Side-chain replacements in a minibinder against a Paenibacillus mucilaginosus NLP/P60 family protein

Target sequence: MNKLLKASAMALSLMVTTISVGTAMPSRTEAAISSTTGSRIVTTAKSYIGDVDYRFGTRDASRLIFDCSSFTQFILKKHGISVPWSSREQAKEGNWISKSKLRAGDLVFFSVGTPGRIDHVGIYVGNGKFISNTRSAGVVITSMTSGYWEDRYITGRRL

Starting binder, 89 residues: SEEEAKEFAKEFLELMKKVKTKEGAKEIFEIFYLAQKEFKGTKAFKELKDKLFKFIIKNFSKYYDVIEKFLAQLEQEDANEFMNLLAED

This is the structural model for those sequences.
């Protein structure tokens, strides 16, 4: 960082600091699912490995044909949790959770083609891994800390 | 005051245009965090928040770790709002 930028940042910080009025009000967060419910969601999602086919734009529970986000919608519904179909709308549900604070049952969101655009959703299972329905492999557990998904991670949500 | 918020926003935007590194991004995020305590609710600060969001979107992959740390410091509602806007087209 150049010296001019650093000097400007310091001056602006001093301006804010000298006129600050300290009133801290705790903000209410949205209600979140329990860690037990999160673990149960993961168990349910895992029970569908090998049983689900992928088709973009499809939600067919009788034949178990889903895209990535209709699969998460299907799994969550089994636990009384309603979310919209699209991955982008699902990314607005619940509370944002940083990558380092993810726990089992949190939703995780990724890009596929366009960097920064949410195109894929899965369910965090722990240890840097998530479960999702994919075109190539159906429902699969895969790493989000290495390989294809590592540089595609966008956000996490706790319902 | 609203006038103080306008002056702050003008200077902040000039600083934001000059950011080229993660360290620079971290500094403008810290300044924004401090400023929200003073200027939250002013029209100028609301408009500045929107412009900061556009900066975050444009640089999301490049500055991911400092952006995540910034969002983690915000109140849950504010962090949710920033990330909701990211989820839109």
């Amino acid at each position: 960082m150049n010296k001019l930028l650093k000097a400007s940042a310091m001056a602006l910080s001093l301006m804010v600091t000298t006129i600050s009025v300290g009133t801290a009000m705790p903000s209410r967060t949205e209600a979140a699912i329990s860690s037990t419910t999160g673990s149960r969601i993961v168990t349910t999602a895992k029970s569908y490995i090998g049983d689900v086919d992928y088709r973009f734009g499809t939600r067919d529970a009788s034949r178990l044909i889903f895209d990535c986000s209709s699969f998460t919608q299907f799994i969550l519904k089994k636990h009384g949790i309603s979310v919209p179909w699209s991955s982008r709308e699902q990314a607005k549900e619940g509370n944002w959770i940083s990558k380092s604070k993810l726990r089992a049952g949190d939703l995780v969101f990724f890009s596929v083609g366009t960097p920064g655009r949410i195109d894929h959703v899965g369910i965090y299972v722990g240890n840097g891994k998530f479960i999702s329905n994919t075109r190539s492999a159906g429902v699969v557990i895969t790493s989000m800390t290495s390989g294809y998904w590592e540089d595609r991670y966008i956000t996490g949500r706790r319902l | 005051s609203e006038e103080e918020a306008k002056e702050f926003a003008k200077e902040f935007l000039e600083l934001m245009k000059k950011v080229k590194t993660k360290e620079g991004a971290k500094e403008i995020f810290e300044i924004f965090y401090l400023a929200q305590k003073e200027f939250k609710g002013t029209k100028a600060f609301k408009e500045l928040k929107d412009k900061l969001f556009k900066f975050i979107i444009k640089n999301f992959s490049k500055y991911y770790d400092v952006i995540e740390k910034f969002l983690a410091q915000l109140e849950q509602e504010d962090a949710n709002e920033f990330m909701n806007l990211l989820a839109e087209d």

The site on this NLP/P60 family protein has two parts. Binder helices 1 and 2 lie along the target's largely hydrophobic N-terminal segment, including L5, A9, L12 and V16. Helices 4 and 5 cover the target loop containing N95, W96, S98 and K99, the strand residues I154, T155 and R157, and nearby K92.

All structures and binding outcomes here are a model's predictions, not measurements. Each candidate carries replacements in the binder and is compared with the baseline, the best design so far.

Candidate 1 combines A72E and M83A. Both original residues rest on target W96, and M83 also reaches target T155. The candidate ranks higher and becomes the baseline. E72 keeps the W96 contact and adds a hydrogen bond to target S98, while A83 still touches W96. The new bond, reduced crowding beside the tryptophan, or both may account for the gain.

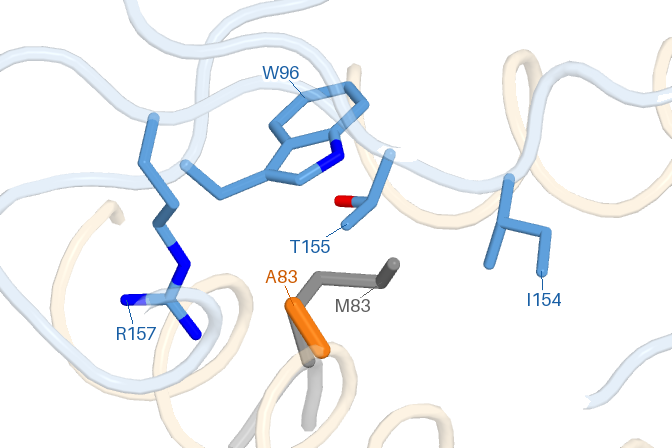
M83A beside target W96, I154, T155 and R157, with the old side chain gray, the new one orange and target residues blue. Dashes in these pictures mark polar contacts in a single prediction; the text goes by what most predictions agree on, which may be fewer bonds.

Candidate 2 carries L15D and E68N. L15 lies against target L5, S8, A9 and L12, while E68 contacts target W96 and S98 and hydrogen-bonds to the K99 backbone. Predicted binding is weaker. The binder shifts, D15 meets only target L4, and N68 loses the bond. Aspartate probably suits the hydrophobic helix poorly, and asparagine may be too short to reach the backbone.

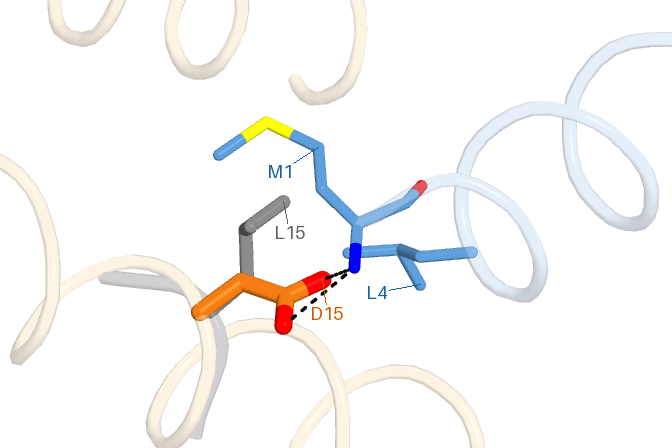
L15D near target M1 and L4, with the old binder superimposed on the new pose.

Candidate 3 shortens two acidic side chains through E38D and E72D. E38 contacts target V16 and bonds to the V21 backbone, and E72 engages target W96 and S98. Predicted affinity is essentially unchanged, so the baseline stays. The binder sits differently, with D38 grazing target W96 and D72 lacking a stable partner, so the tie says little about either original contact.

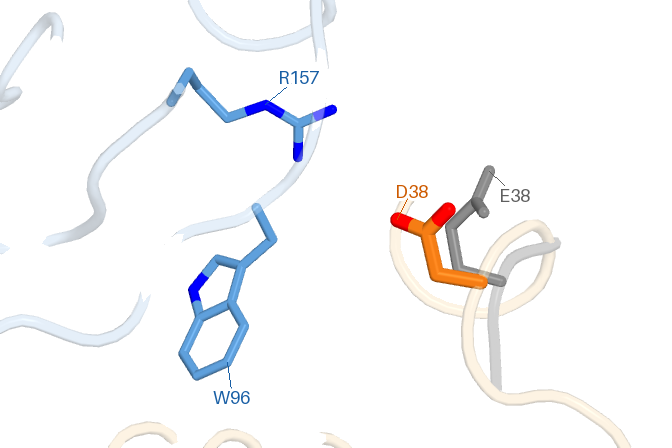
E38D near target W96 and R157, with the old binder superimposed on the new pose.

Candidate 4 adds Y33K and E75S to the reversions E72A and A83M. Y33 has no stable partner, E75 grazes target S27, and E72 and A83 both touch target W96. The predicted effect is negative. M83 regains target T155, but A72 loses the bond to target S98. Positions 33 and 75 gain nothing, so undoing candidate 1 is the likely cause.

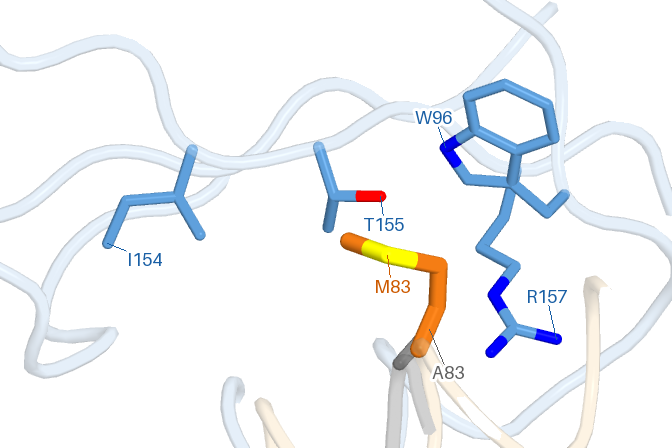
A83M beside target W96, I154, T155 and R157.

Candidate 5 contains E11A, V19W, E27P and E68V. E11 touches target L12, V19 brushes target L5, E27 contacts target M1 and A9, and E68 bonds to target K99. This is a poorer predicted binder. All four positions have faint contact at most, and binder Y64 loses target K99 and Y153. Valine's side chain cannot hydrogen-bond, which may matter, and proline may disturb helix 2.

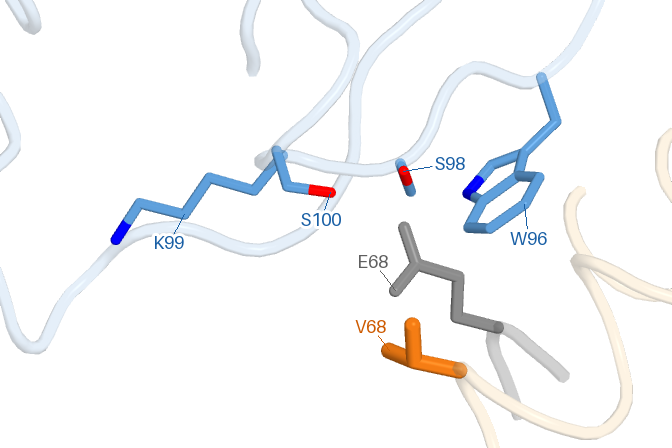
E68V beside target W96, S98, K99 and S100.

Candidate 6 pairs E27K, at a residue touching target M1 and A9, with L71M, at one touching target W96. It ranks about level and is not retained. In a shifted pose, K27 disengages, M71 stays on W96, and binder A79 joins it. Methionine seems an adequate substitute for the similarly sized, nonpolar leucine.

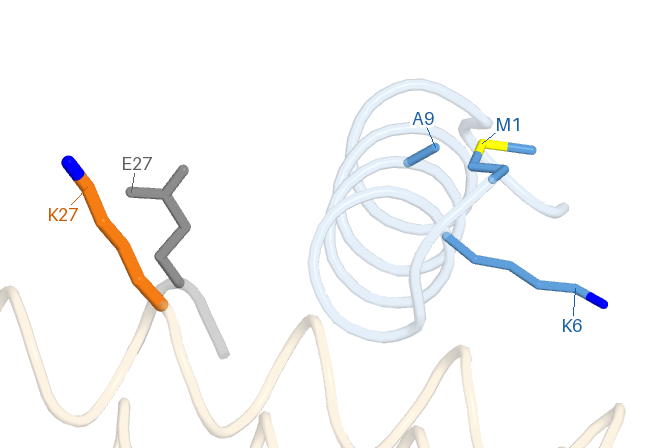
E27K with target M1, K6 and A9.

Candidate 7 introduces I31M, E38L, Y64W and L71K. On the target, I31 meets A9 and L12, E38 meets V16 and V21, Y64 meets K99 and Y153, and L71 meets W96. Predicted affinity decreases. Most packing survives, but L38 lacks the bond to the V21 backbone and W64 loses K99. These losses may contribute, as may placing a charge at position 71.

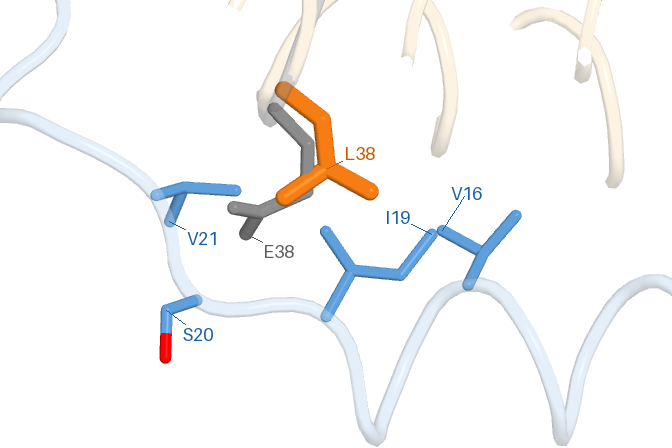
E38L beside target V16, I19, S20 and V21.

Candidate 8 has E75S and N84S. E75 only skims target S27, whereas N84 leans on target K92 and hydrogen-bonds to R157. The design ranks lower. It docks differently, with neither serine holding a contact. Shortening N84 is the more plausible cause, since it had more to lose.

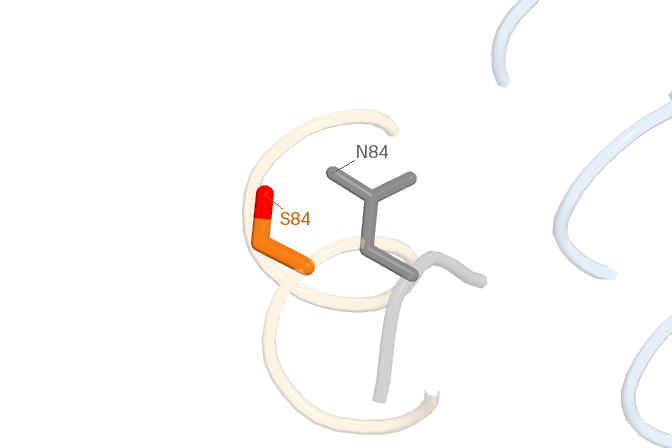
N84S, with the old binder superimposed on the new pose.

In candidate 9, E4M and A83Q replace residues touching target I19 and W96, respectively. Predicted binding is far weaker. The binder cannot be placed reliably, leaving the new contacts unknown. A larger, polar residue at 83 may fit badly beside the tryptophan, although E4M could also contribute.

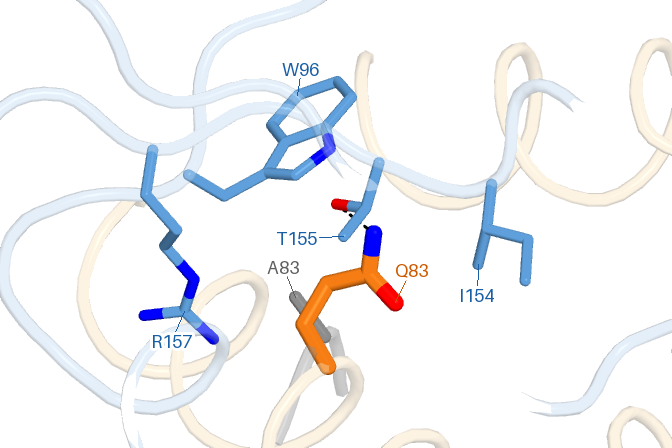
A83Q with target W96, I154, T155 and R157.

Candidate 10 makes the replacements A35I and E77L, where the old residues lightly touch target V16 and R28, respectively. The predicted effect is strongly negative. No dependable binding arrangement emerges, and such faint original contacts do not explain so large a change.

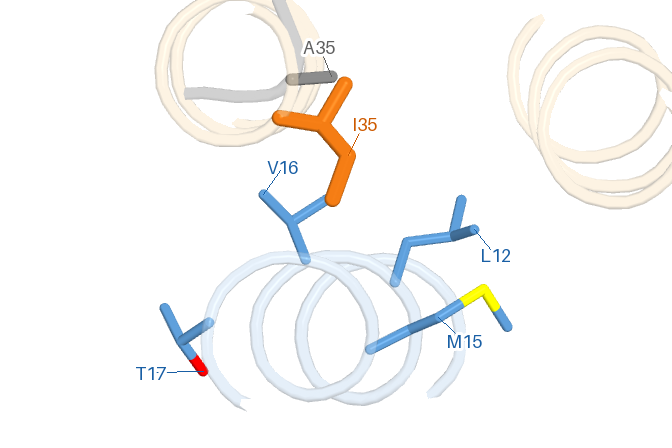
A35I with target L12, M15, V16 and T17, with the variant superimposed on the earlier pose.

Candidate 11 couples E27K with K40G. E27 lies against target M1 and A9, and the loop residue K40 against target M25. Predicted binding is about the same, and the baseline stands. Both positions disengage as the binder shifts, and binder F8 leaves target L12, M15 and V16. These contacts appear dispensable.

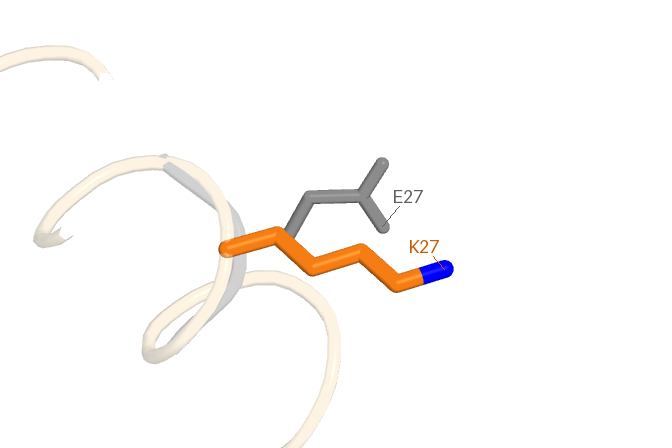
E27K, with the old binder superimposed on the new pose.

Candidate 12 alters helix 4 with Y64W and E72K. Y64 contacts target K99 and Y153, and E72 bonds to target S98. The result is a much poorer predicted binder, with no reliable placement. Lysine cannot accept a hydrogen bond as glutamate does and may be repelled by this basic region, while tryptophan may be too bulky at 64.

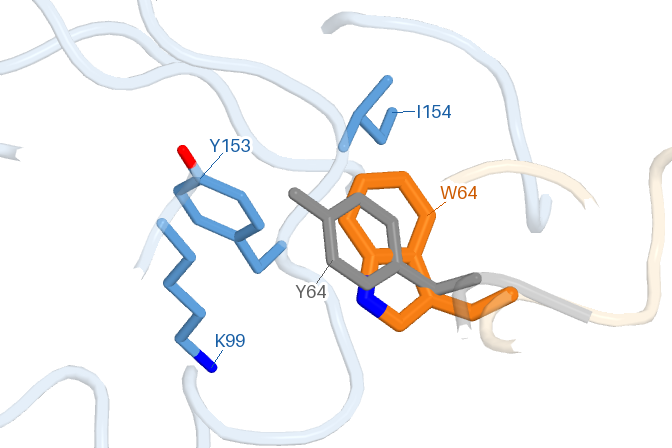
Y64W with target K99, Y153 and I154.

Candidate 13 carries L34Y and E72R. L34 brushes target V16, and E72 sits against target W96 and S98. Predicted affinity decreases. The binder adopts another pose, with Y34 on target K92 and R72 on target I19. As in candidate 12, positive charge at 72 may be unfavorable, though neither candidate isolates it.

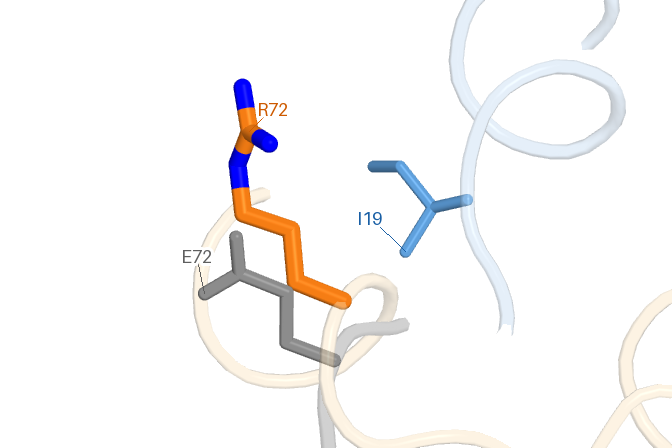
E72R near target I19, with the old binder superimposed on the new pose.

Candidate 14 combines E27S and L71K, changing the residue on target M1 and A9 and one on target W96. It ranks far lower. The predicted complex is too uncertain to assign contacts. Because position 27 has already lost its contacts without penalty, suspicion falls on lysine in the nonpolar spot at 71, a feature shared with candidate 7.

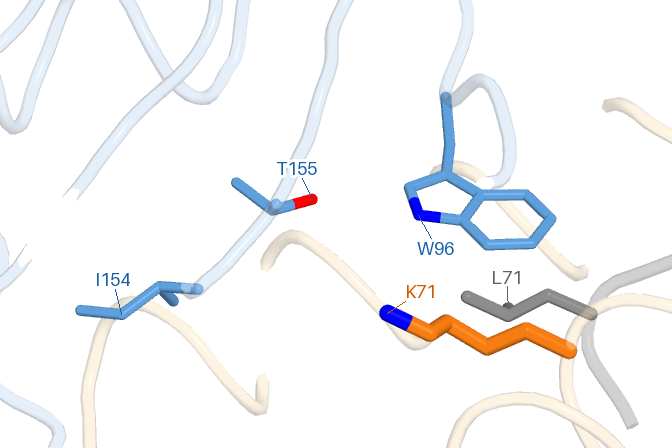
L71K with target W96, I154 and T155.

Candidate 15 combines E27S, E30K, L71A and Q73M. E27 touches target M1 and A9, L71 touches target W96, and E30 and Q73 have no lasting partners. Predicted binding is much stronger, and this becomes the baseline. Of the four new residues, only A71 steadily contacts the target, still at W96. The binder shifts, so Y64 gains a hydrogen bond to the target K99 backbone, L15 and L34 meet target L4 and M15, and F8 leaves its former partners. A smaller side chain at 71 may let helix 4 settle better against the loop, but the replacements cannot be credited separately.

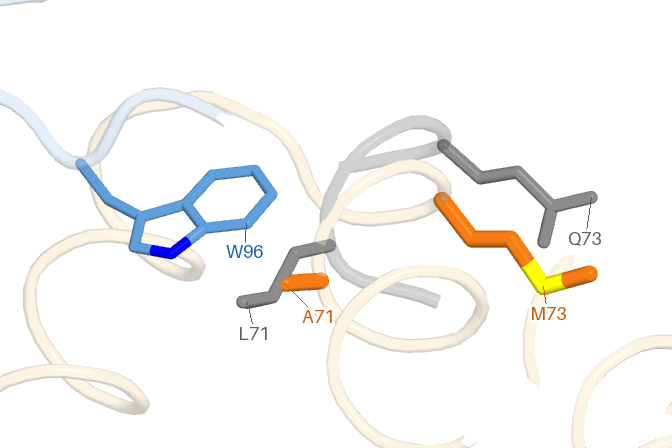
L71A and Q73M with target W96.

Candidate 16 introduces I57A in helix 3 and E75S in a loop, neither at a position in steady contact with the target. Predicted affinity increases, and both are carried forward. The new residues also stay unengaged. Binder A87 gains target R88, while the E72 bond to target S98, the L86 contact with target I154 and the E88 salt bridge to target K92 disappear. The contacts do not explain the improvement.

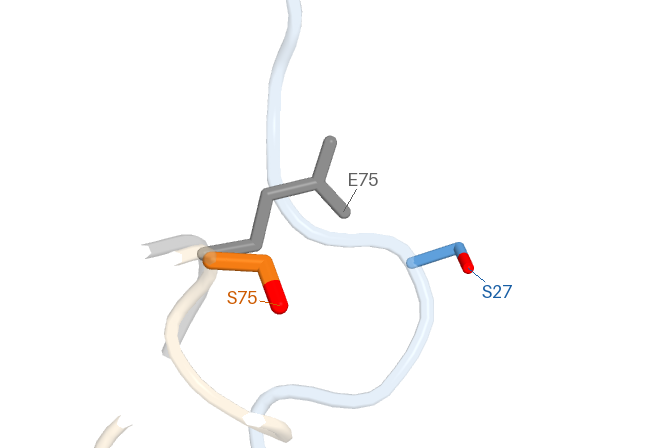
E75S with target S27.

Candidate 17 contains S27E, I31L, A71M and E72A. Binder S27 is unengaged, I31 skims target L4, A7, S8 and A11, A71 touches target W96, and E72 touches target W96 and S98. Predicted affinity decreases sharply. In a shifted pose, E27 grazes target L5, L31 meets target L12, and M71 stays on W96 while A72 hardly reaches it. Binder D89 loses its salt bridge to target R88. Restored bulk at 71 and the loss of glutamate at 72 are plausible causes.

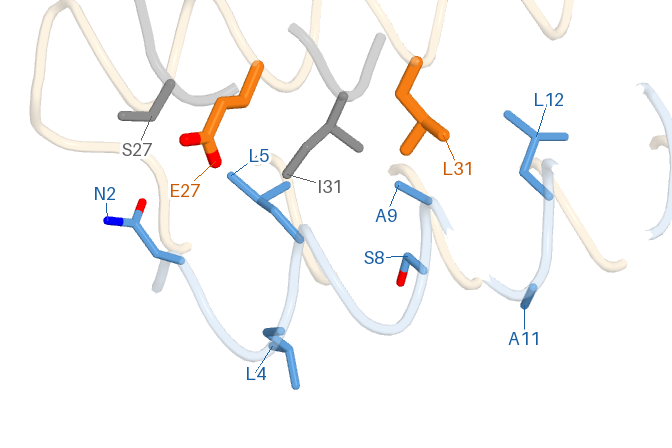
I31L and S27E with target N2, L4, L5, S8, A9, A11 and L12.

The best design overall is candidate 16, which ranks far higher than the start and carries E27S, E30K, I57A, L71A, A72E, Q73M, E75S and M83A.

Final sequence: SEEEAKEFAKEFLELMKKVKTKEGAKSIFKIFYLAQKEFKGTKAFKELKDKLFKFIAKNFSKYYDVIEKFAEMLSQEDANEFANLLAED

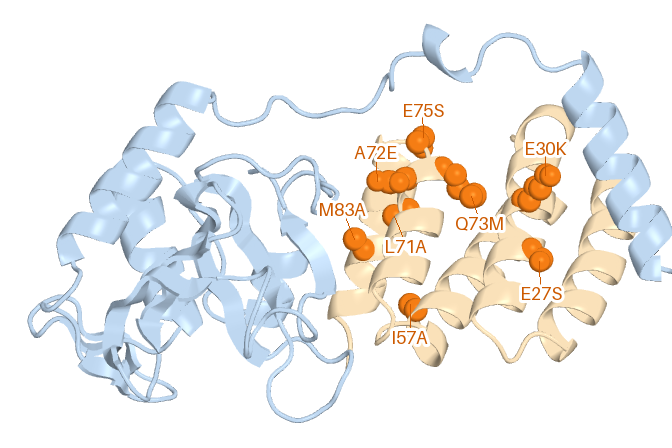
The whole final complex, with the target pale blue, the binder pale orange and side chains that differ from the start as orange spheres.

The predictions favor a binder built around target W96. In the confidently modelled final interface, binder A71, A79 and A83 all lie against this tryptophan, suggesting that small nonpolar side chains fit best. Glutamate is favored at binder position 72, where it contacts target W96 and S98, although its hydrogen bond is not essential. These preferences are inferences, since every candidate changes several residues.

Around this core, the predictions favor keeping polar side chains that can hydrogen-bond. Binder Y64 and E68 bond to the target K99 backbone, Q76 and N80 to the target W96 backbone, N80 also to target N95, and N84 to target R157. Acidic residues match the basic rim, with binder E77 pairing with target R28 and binder D89 with target R88 and R117. Contacts with the target's N-terminal helix are more changeable, and largely nonpolar, involving binder F8, L15 and L34.

The binder features to avoid are those seen in poorer predicted binders: positive charge at 71 or 72, larger residues in place of A71 or A83, tryptophan at 64, aspartate at 15, and shorter side chains that give up the hydrogen bonds at 68 or 84.